# Shaping a minibinder against a DUF4157 protein

The target is a DUF4157 domain-containing protein from an Acidobacteriota bacterium.

Target sequence: MLPQTEFAIRVAGARVRHGFPWWLRPFLFPGVIALTLGRVIYIAPDAADIDRHIRHELVHVRQMSRLGLLRFLWRYMREYLGNRRRGLDSATAYRRISLEEEAFAAEADESV

Starting binder: MSEFQRAFERFADGMAEDGNPEAAAFLRRLLRRAGDDPPSQRLLREAVSAVLSASHFEREENQ

This is the structural model for those sequences.
Amino acid sequence: MLPQTEFAIRVAGARVRHGFPWWLRPFLFPGVIALTLGRVIYIAPDAADIDRHIRHELVHVRQMSRLGLLRFLWRYMREYLGNRRRGLDSATAYRRISLEEEAFAAEADESV
Amino acid sequence: MSEFQRAFERFADGMAEDGNPEAAAFLRRLLRRAGDDPPSQRLLREAVSAVLSASHFEREENQ
Repeated sequence: MLPQTEFAIRVAGARVRHGFPWWLRPFLFPGVIALTLGRVIYIAPDAADIDRHIRHELVHVRQMSRLGLLRFLWRYMREYLGNRRRGLDSATAYRRISLEEEAFAAEADESV
Repeated sequence: MSEFQRAFERFADGMAEDGNPEAAAFLRRLLRRAGDDPPSQRLLREAVSAVLSASHFEREENQ
């Protein structure tokens, strides 16, 4: 893990854990690499290129801190379900969530 | 109670224990609205999976 990534984790008040809790596993997509719940970033045990994935997850940590977890979940799910109801496939529905668009934009910007 | 509903309740319990009781209550309300309707349960599972999966690995075809 790059030093700037470690610093960004501390600045966000986040923690990184390897492996997923058993009670989350029924809800994980196959091949999921990372996820964020509150201030905890979970990484797949054998994940590669973790700095990129952590940059993405740190945006969600900041969004959750800004909005609160409840409003983050509400906005995310409302937009996702709305997109699905409009006939978009799951990949497009995911990509057109405003919170994800922000995260992908920040992921491309290595300045963190 | 179905296996999905039981797993979902455990997820909500984990959220509450981690200091997010309001988020847990919201999630339980979504579960009640889905009821025993399989299409609604599938959409709820999918939405939860999407919000949990911040990785874009499978969605970007493994860059």

All structures here are predicted, and every binding outcome is inferred from them, not measured.

## Helix 2 and the loop before it

Round 1 makes the edits N20D and F26K in the starting binder, our first template. N20 rests against target L69, and F26 against target L70, L73 and W74. The variant ranks worse and has no reliable bound structure. Both edits bring charge to a hydrophobic patch, which probably offers little in return for stripping away their water.

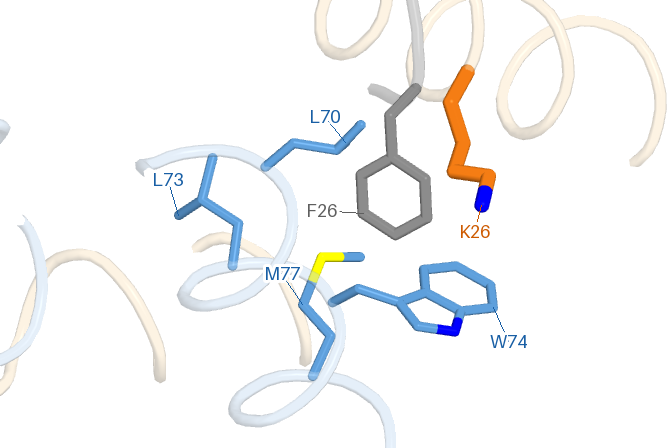
Binder F26K is shown with the old side chain gray, the new one orange, and target L70, L73, W74 and M77 blue. In every panel, a dashed line is a polar contact in that particular model; only those that persist from model to model count as bonds in the text.

## Helices 1 and 3 and the loop after helix 3

Round 2 pairs F8L with A50R. F8 touches target F27, while A50 lies against target Y80 and hydrogen-bonds through its backbone to Y76. Binding is predicted to be weaker, and the binder's placement becomes uncertain. Arginine may crowd the tyrosines, though the lost ring could also matter.

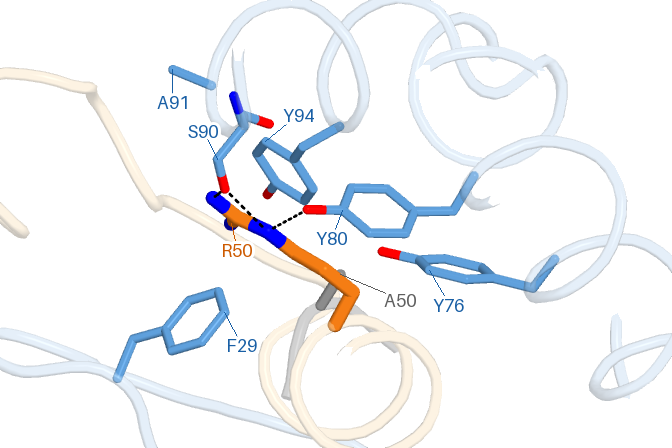
Binder A50R appears among target F29, Y76, Y80 and Y94.

Round 3 tries E46I and S53N. E46 leans on and hydrogen-bonds to target Y80 and forms a salt bridge with R84; S53 touches target F29. The pair ranks worse, with no dependable pose. Isoleucine can make neither of the glutamate's polar links, a plausible part of the cost.

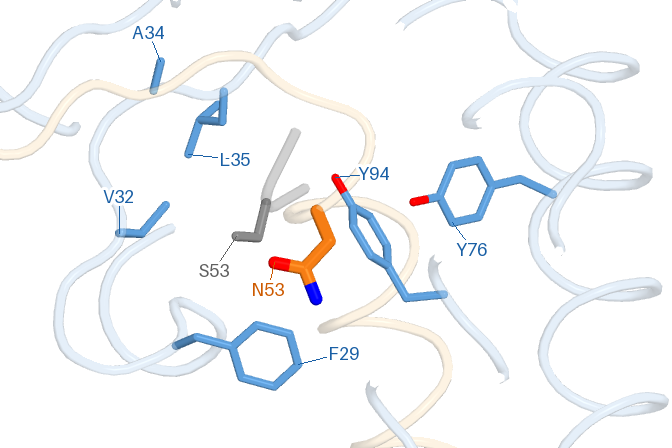
Binder S53N is overlaid on the template's pose near target F29, V32 and L35.

In round 4, F8N replaces the ring beside target F27, and E46D shortens the acid reaching target Y80 and R84. The edits are predicted to impair binding, and no clear complex emerges. Asparagine is probably a poor partner for the target's ring, and aspartate may keep the charge but lack the reach.

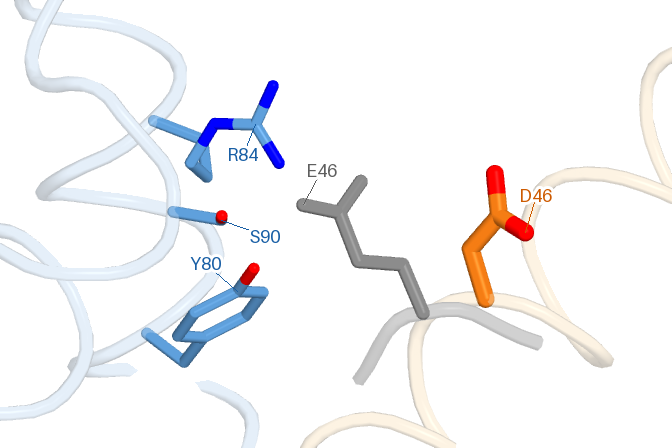
Binder E46D is drawn with target Y80, R84 and S90.

Round 5 combines E22L, L52D, A54M and S55P. L52 contacts target L24, and the A54 backbone hydrogen-bonds to target Y94. E22 only grazes target L70, as S55 does target A34, E57 and Y94. This design is predicted to bind worse and cannot be placed with confidence. An acid facing leucine is one suspect, and a loop stiffened by proline is another.

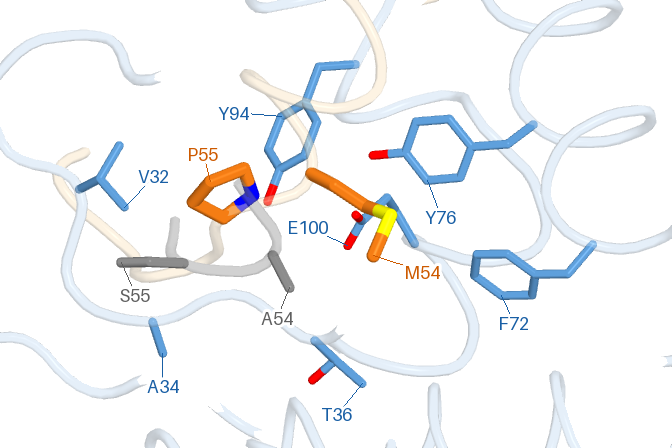
Binder A54M and S55P appear near target A34, Y76 and Y94.

Round 6 brings F11L and A54S. F11, in helix 1, sits against target W23, L24 and F27, while A54 has its backbone bond to target Y94. The variant is predicted to bind far more tightly and becomes the template.

L11 still meets target W23 and F27, and S54 keeps the backbone bond while adding contact with target Y76. Binder M15 leaves target L37 for W23, which binder D18 now touches too, and binder S53 reaches target V32. The smaller leucine may let helix 1 settle, while serine may fill out the loop's fit. Neither edit is tested alone, so the gain belongs to the pair.

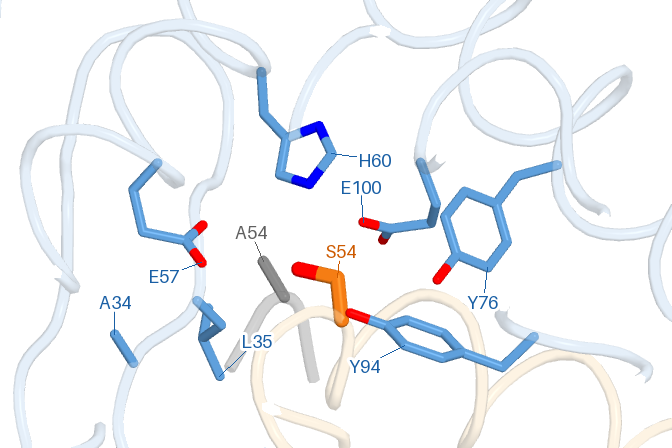
Binder A54S is shown among target E57, H60, Y76 and Y94.

Round 7 introduces A7G, R10Q, L43F and F57M. A7 touches target F27, R10 touches target W22, L43 brushes target L81, and F57 in helix 4 lies on target A91 and Y94. The set ranks worse. Q10 keeps its partner and F43 stays peripheral, but G7 scarcely reaches target F27 and M57 loses target A91. Thinner packing and glycine's tendency to loosen helices could both contribute.

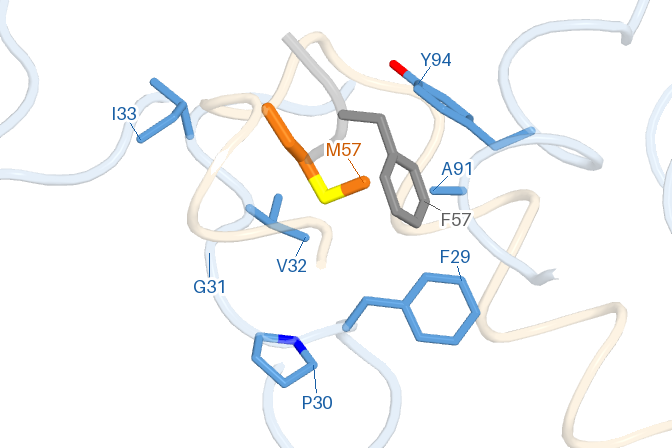
Binder F57M is drawn near target F29, A91 and Y94.

## The end of helix 3 and its surroundings

Round 8 tests V51A and S55G. V51 nestles among target F72, L73, Y76 and M77, while S55 hydrogen-bonds to target E57 and the A34 backbone. Predicted binding is about the same, so the template stays. A51 touches only target Y76. The G55 backbone bonds to target A34 and Y94, the latter replacing the bond from binder S54. Valine's wider packing seems dispensable, unless the loop edit compensates.

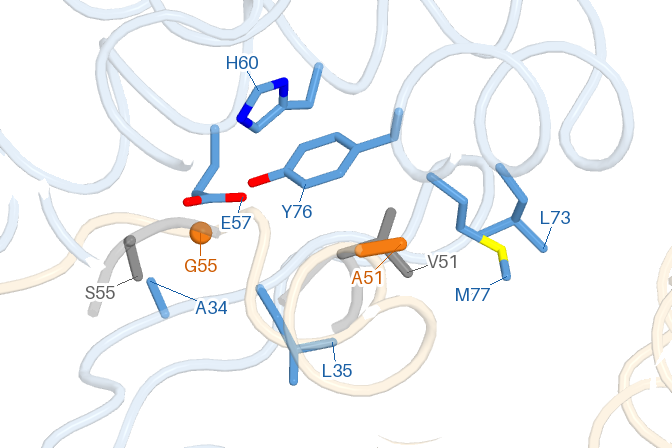
Binder S55G and V51A appear with target A34, E57, Y76 and M77.

Round 9 makes A50P and V51K. A50 now lies against target F29 and Y80, and V51 occupies the hydrophobic site around target Y76. The design ranks far worse. K51 hydrogen-bonds to the target T36 backbone, but P50 loses target F29 and binder E46 lets go of target Y80. Proline likely distorts the helix, and lysine's charge may be costly beside target F72 and Y76.

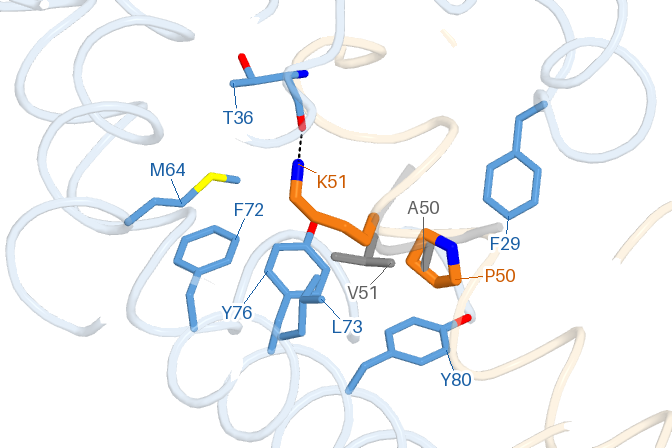
Binder V51K and A50P are shown among target T36, F72, Y76 and Y80.

Round 10 edits the same valine with V51T and adds F57R, replacing the ring on target A91 and Y94. Weaker binding is predicted. T51 retains only target Y76, and R57 merely skims target G31. Since alanine shed the same contacts at position 51 without evident harm, threonine's polarity or the edit at 57 is the likelier cause.

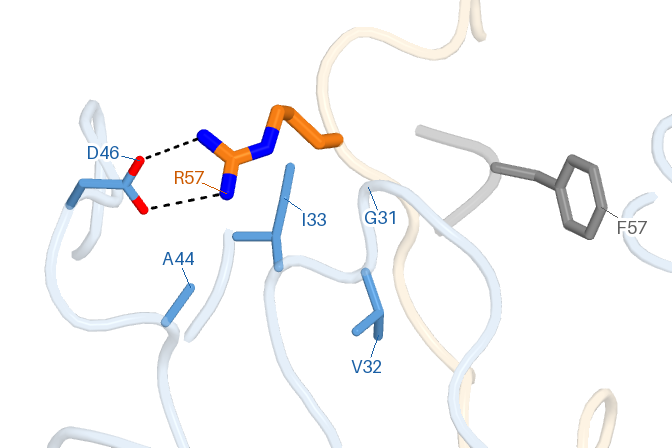
Binder F57R appears near target G31, V32 and I33, with the template overlaid on the new pose.

Round 11 couples E22R, at the fringe of target L70, with A50L, facing target F29 and Y80. The variant is predicted to bind much more weakly. R22 remains marginal, while L50 adds target Y94 and binder A47 loses target L81. Leucine may wedge helix 3 out of position: an added contact need not mean a better fit.

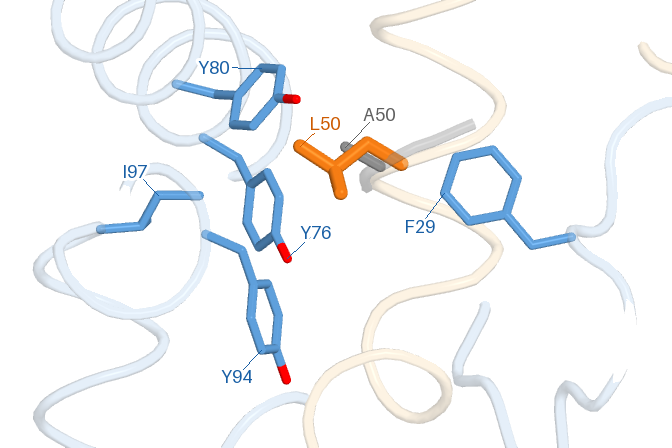
Binder A50L is drawn among target F29, Y80 and Y94.

## Helix 4 and the approach from helix 3

Round 12 combines A7S, V51A, H56Y and E60F. A7 touches target F27, V51 the site around target Y76, and H56 target F29; E60 hardly reaches target R95. The edits are predicted to improve binding, and all enter the template.

S7 keeps its contact, A51 touches only target Y76, and F60 finds no lasting partner. Y56 spreads across target F29, P30 and V32. Its larger ring is an appealing explanation, although this round does not isolate it.

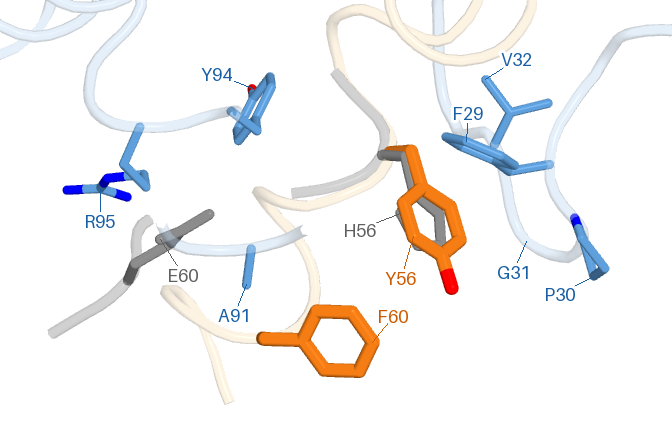
Binder H56Y and E60F appear with target F29, P30, V32 and R95.

Round 13 makes A50V, A51V, S54A and E58R. The alanines face target F29, Y80 and Y76, and S54 now hydrogen-bonds to target E57 and Y94. E58 forms a salt bridge with target R52 and hydrogen-bonds to target H53 and H56. The result ranks far worse.

R58 keeps the histidine bonds but pairs with target E57, and A54 loses both of serine's bonds. V50 retains its neighbors, and V51 regains target M77. Lost loop bonds and a branched side chain at 50 are plausible costs.

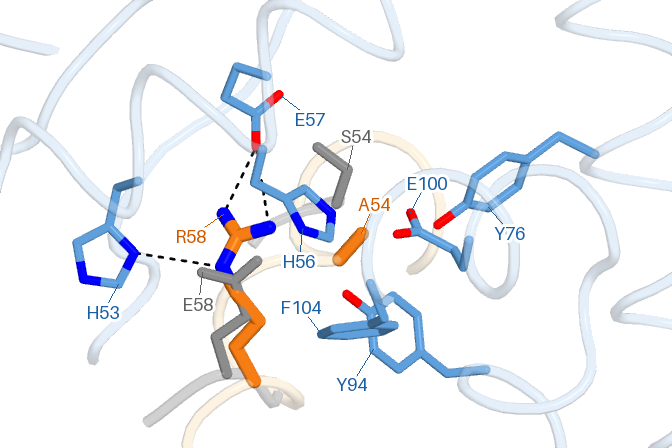
Binder E58R and S54A are shown near target H53, H56, E57 and Y94.

Round 14 tries L44F, A50I, S53K and F57R. L44 grazes target M77, and A50 meets target F29 and Y80. S53 hydrogen-bonds to the target F29 backbone and touches V32, while F57 covers target S90, A91 and Y94. Predicted binding is far worse, with no trustworthy pose. Bulk at 50 and 53 may block a close approach, but the causes cannot be separated.

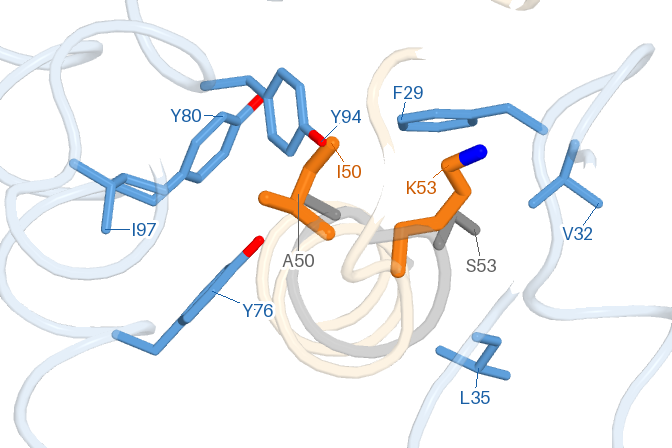
Binder S53K and A50I appear among target F29, V32, Y76 and Y80.

## Helix 1 and the target's tryptophan-bearing helix

Round 15 applies D18M and N20E. D18 lies against target W23, and N20, in the following loop, against target L69. The design is predicted to bind more tightly and becomes the template. M18 touches both target W23 and L37, E20 stays on target L69, and binder M15 gives up target W23. Methionine probably suits this greasy surface better than aspartate. An acid at 20 also appears tolerable, which casts more suspicion on F26K in round 1.

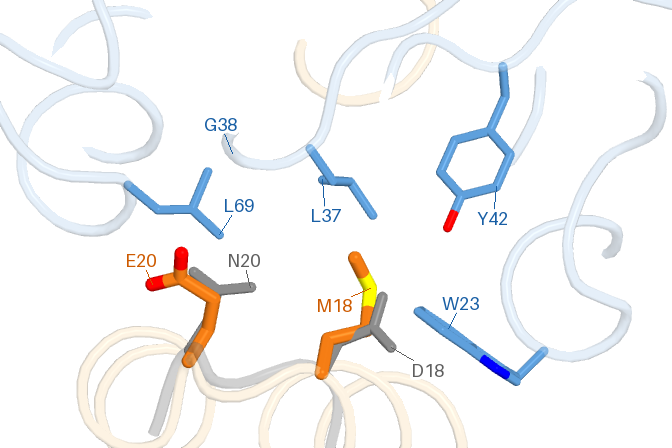
Binder D18M and N20E are drawn with target W23, L37 and L69.

Round 16 pairs R10G with S49L. R10 rests on target W22, while S49 hydrogen-bonds to the target F27 backbone and touches F29. The edits are predicted to impair binding severely. G10 loses target W22. L49 contacts target F27, L28 and F29 but lacks the hydrogen bond, and binder S55 loses its backbone bond to target A34. Extra bulk may displace the loop while glycine weakens helix 1.

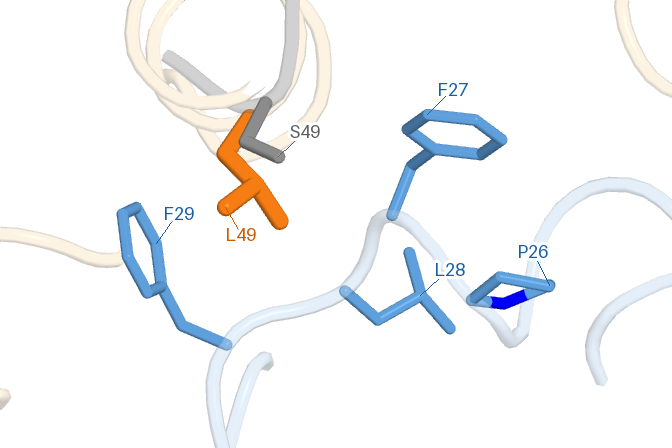
Binder S49L appears beside target P26, F27, L28 and F29.

## From helix 3 to the tail

Round 17 introduces G14S, L43E, E46D and A47P. G14 and L43 lightly touch target W23 and L81, respectively. E46 holds target Y80 and R84, and A47 sits on target M77 and L81. The variant ranks far worse and yields no convincing complex. Proline within helix 3 is a likely disruption, perhaps compounded by the shortened acid.

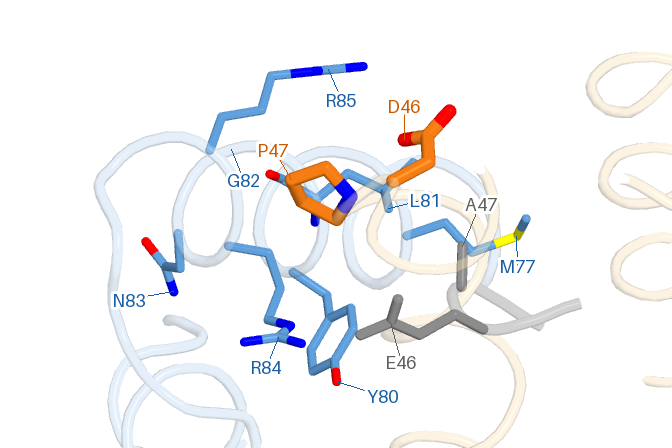
Binder A47P and E46D are overlaid on the template's pose near target M77, Y80, L81 and R84.

Round 18 tests L44S and Q63N. L44 only brushes target M77, and Q63 has no consistent partner. Much weaker binding is predicted. Neither new residue holds a target contact, and scattered shifts, such as binder F4 leaving target F27, do not explain so large a drop. L44 may support the binder's own fold.

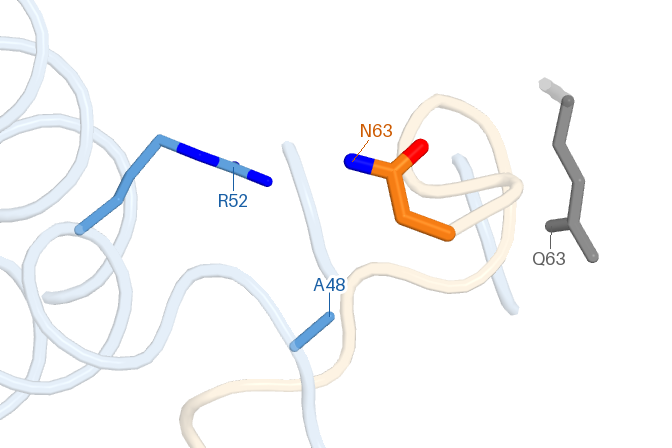
Binder Q63N is shown with target A48 and R52, with the template overlaid on the new pose.

Round 19 combines E46L, A50D, S53Q and S54A. In that order, the old residues hydrogen-bond to target Y80, to Y76, to the F29 backbone, and to E57 and Y94. The design is predicted to bind far worse, and its pose is unresolved. Removing polar links while enlarging small residues probably spoils the fit in several places.

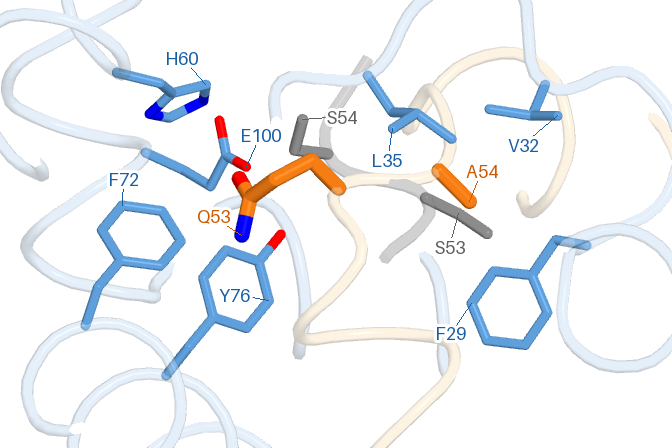
Binder S53Q and S54A are overlaid on the template's pose near target F29, V32 and Y76.

## The whole interface

The best design is the template from round 15, carrying A7S, F11L, D18M, N20E, V51A, A54S, H56Y and E60F. It ranks far better than the start, and its interface is predicted with confidence.

Final binder: MSEFQRSFERLADGMAEMGEPEAAAFLRRLLRRAGDDPPSQRLLREAVSAALSSSYFERFENQ

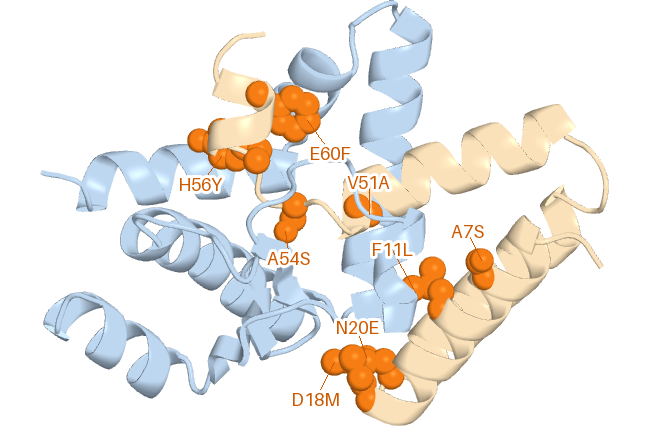
The final complex shows the target in pale blue and the binder in pale orange, with side chains changed from the start as orange spheres.

The predictions favor hydrophobic cover for target W23, F27 and L37, supplied by binder F4, F8, L11 and M18. They also favor keeping binder F26 on target L70 and W74, and binder L52 on target L24.

Along helix 3 and the following loop, they favor glutamate at 46, reaching target Y80 and R84, and alanine at 50; alanine also suffices at 51. Serines at 49, 53 and 54 fit closely and hydrogen-bond to the target F27 backbone, F29 backbone and E57, respectively. Aromatic residues at 56 and 57 look useful, though their contacts vary: in the final model Y56 lies on target Y94, and F57 is not among the main contacts.

The predictions disfavor larger residues at binder positions 49, 50 and 53, proline in helix 3, glycine at 7 or 10, charge at 26, 51 or 52, and loss of L44. Because every round changes several residues, the firmest lessons are those that recur: every variant replacing E46, A50 or S53 ranks worse than its template.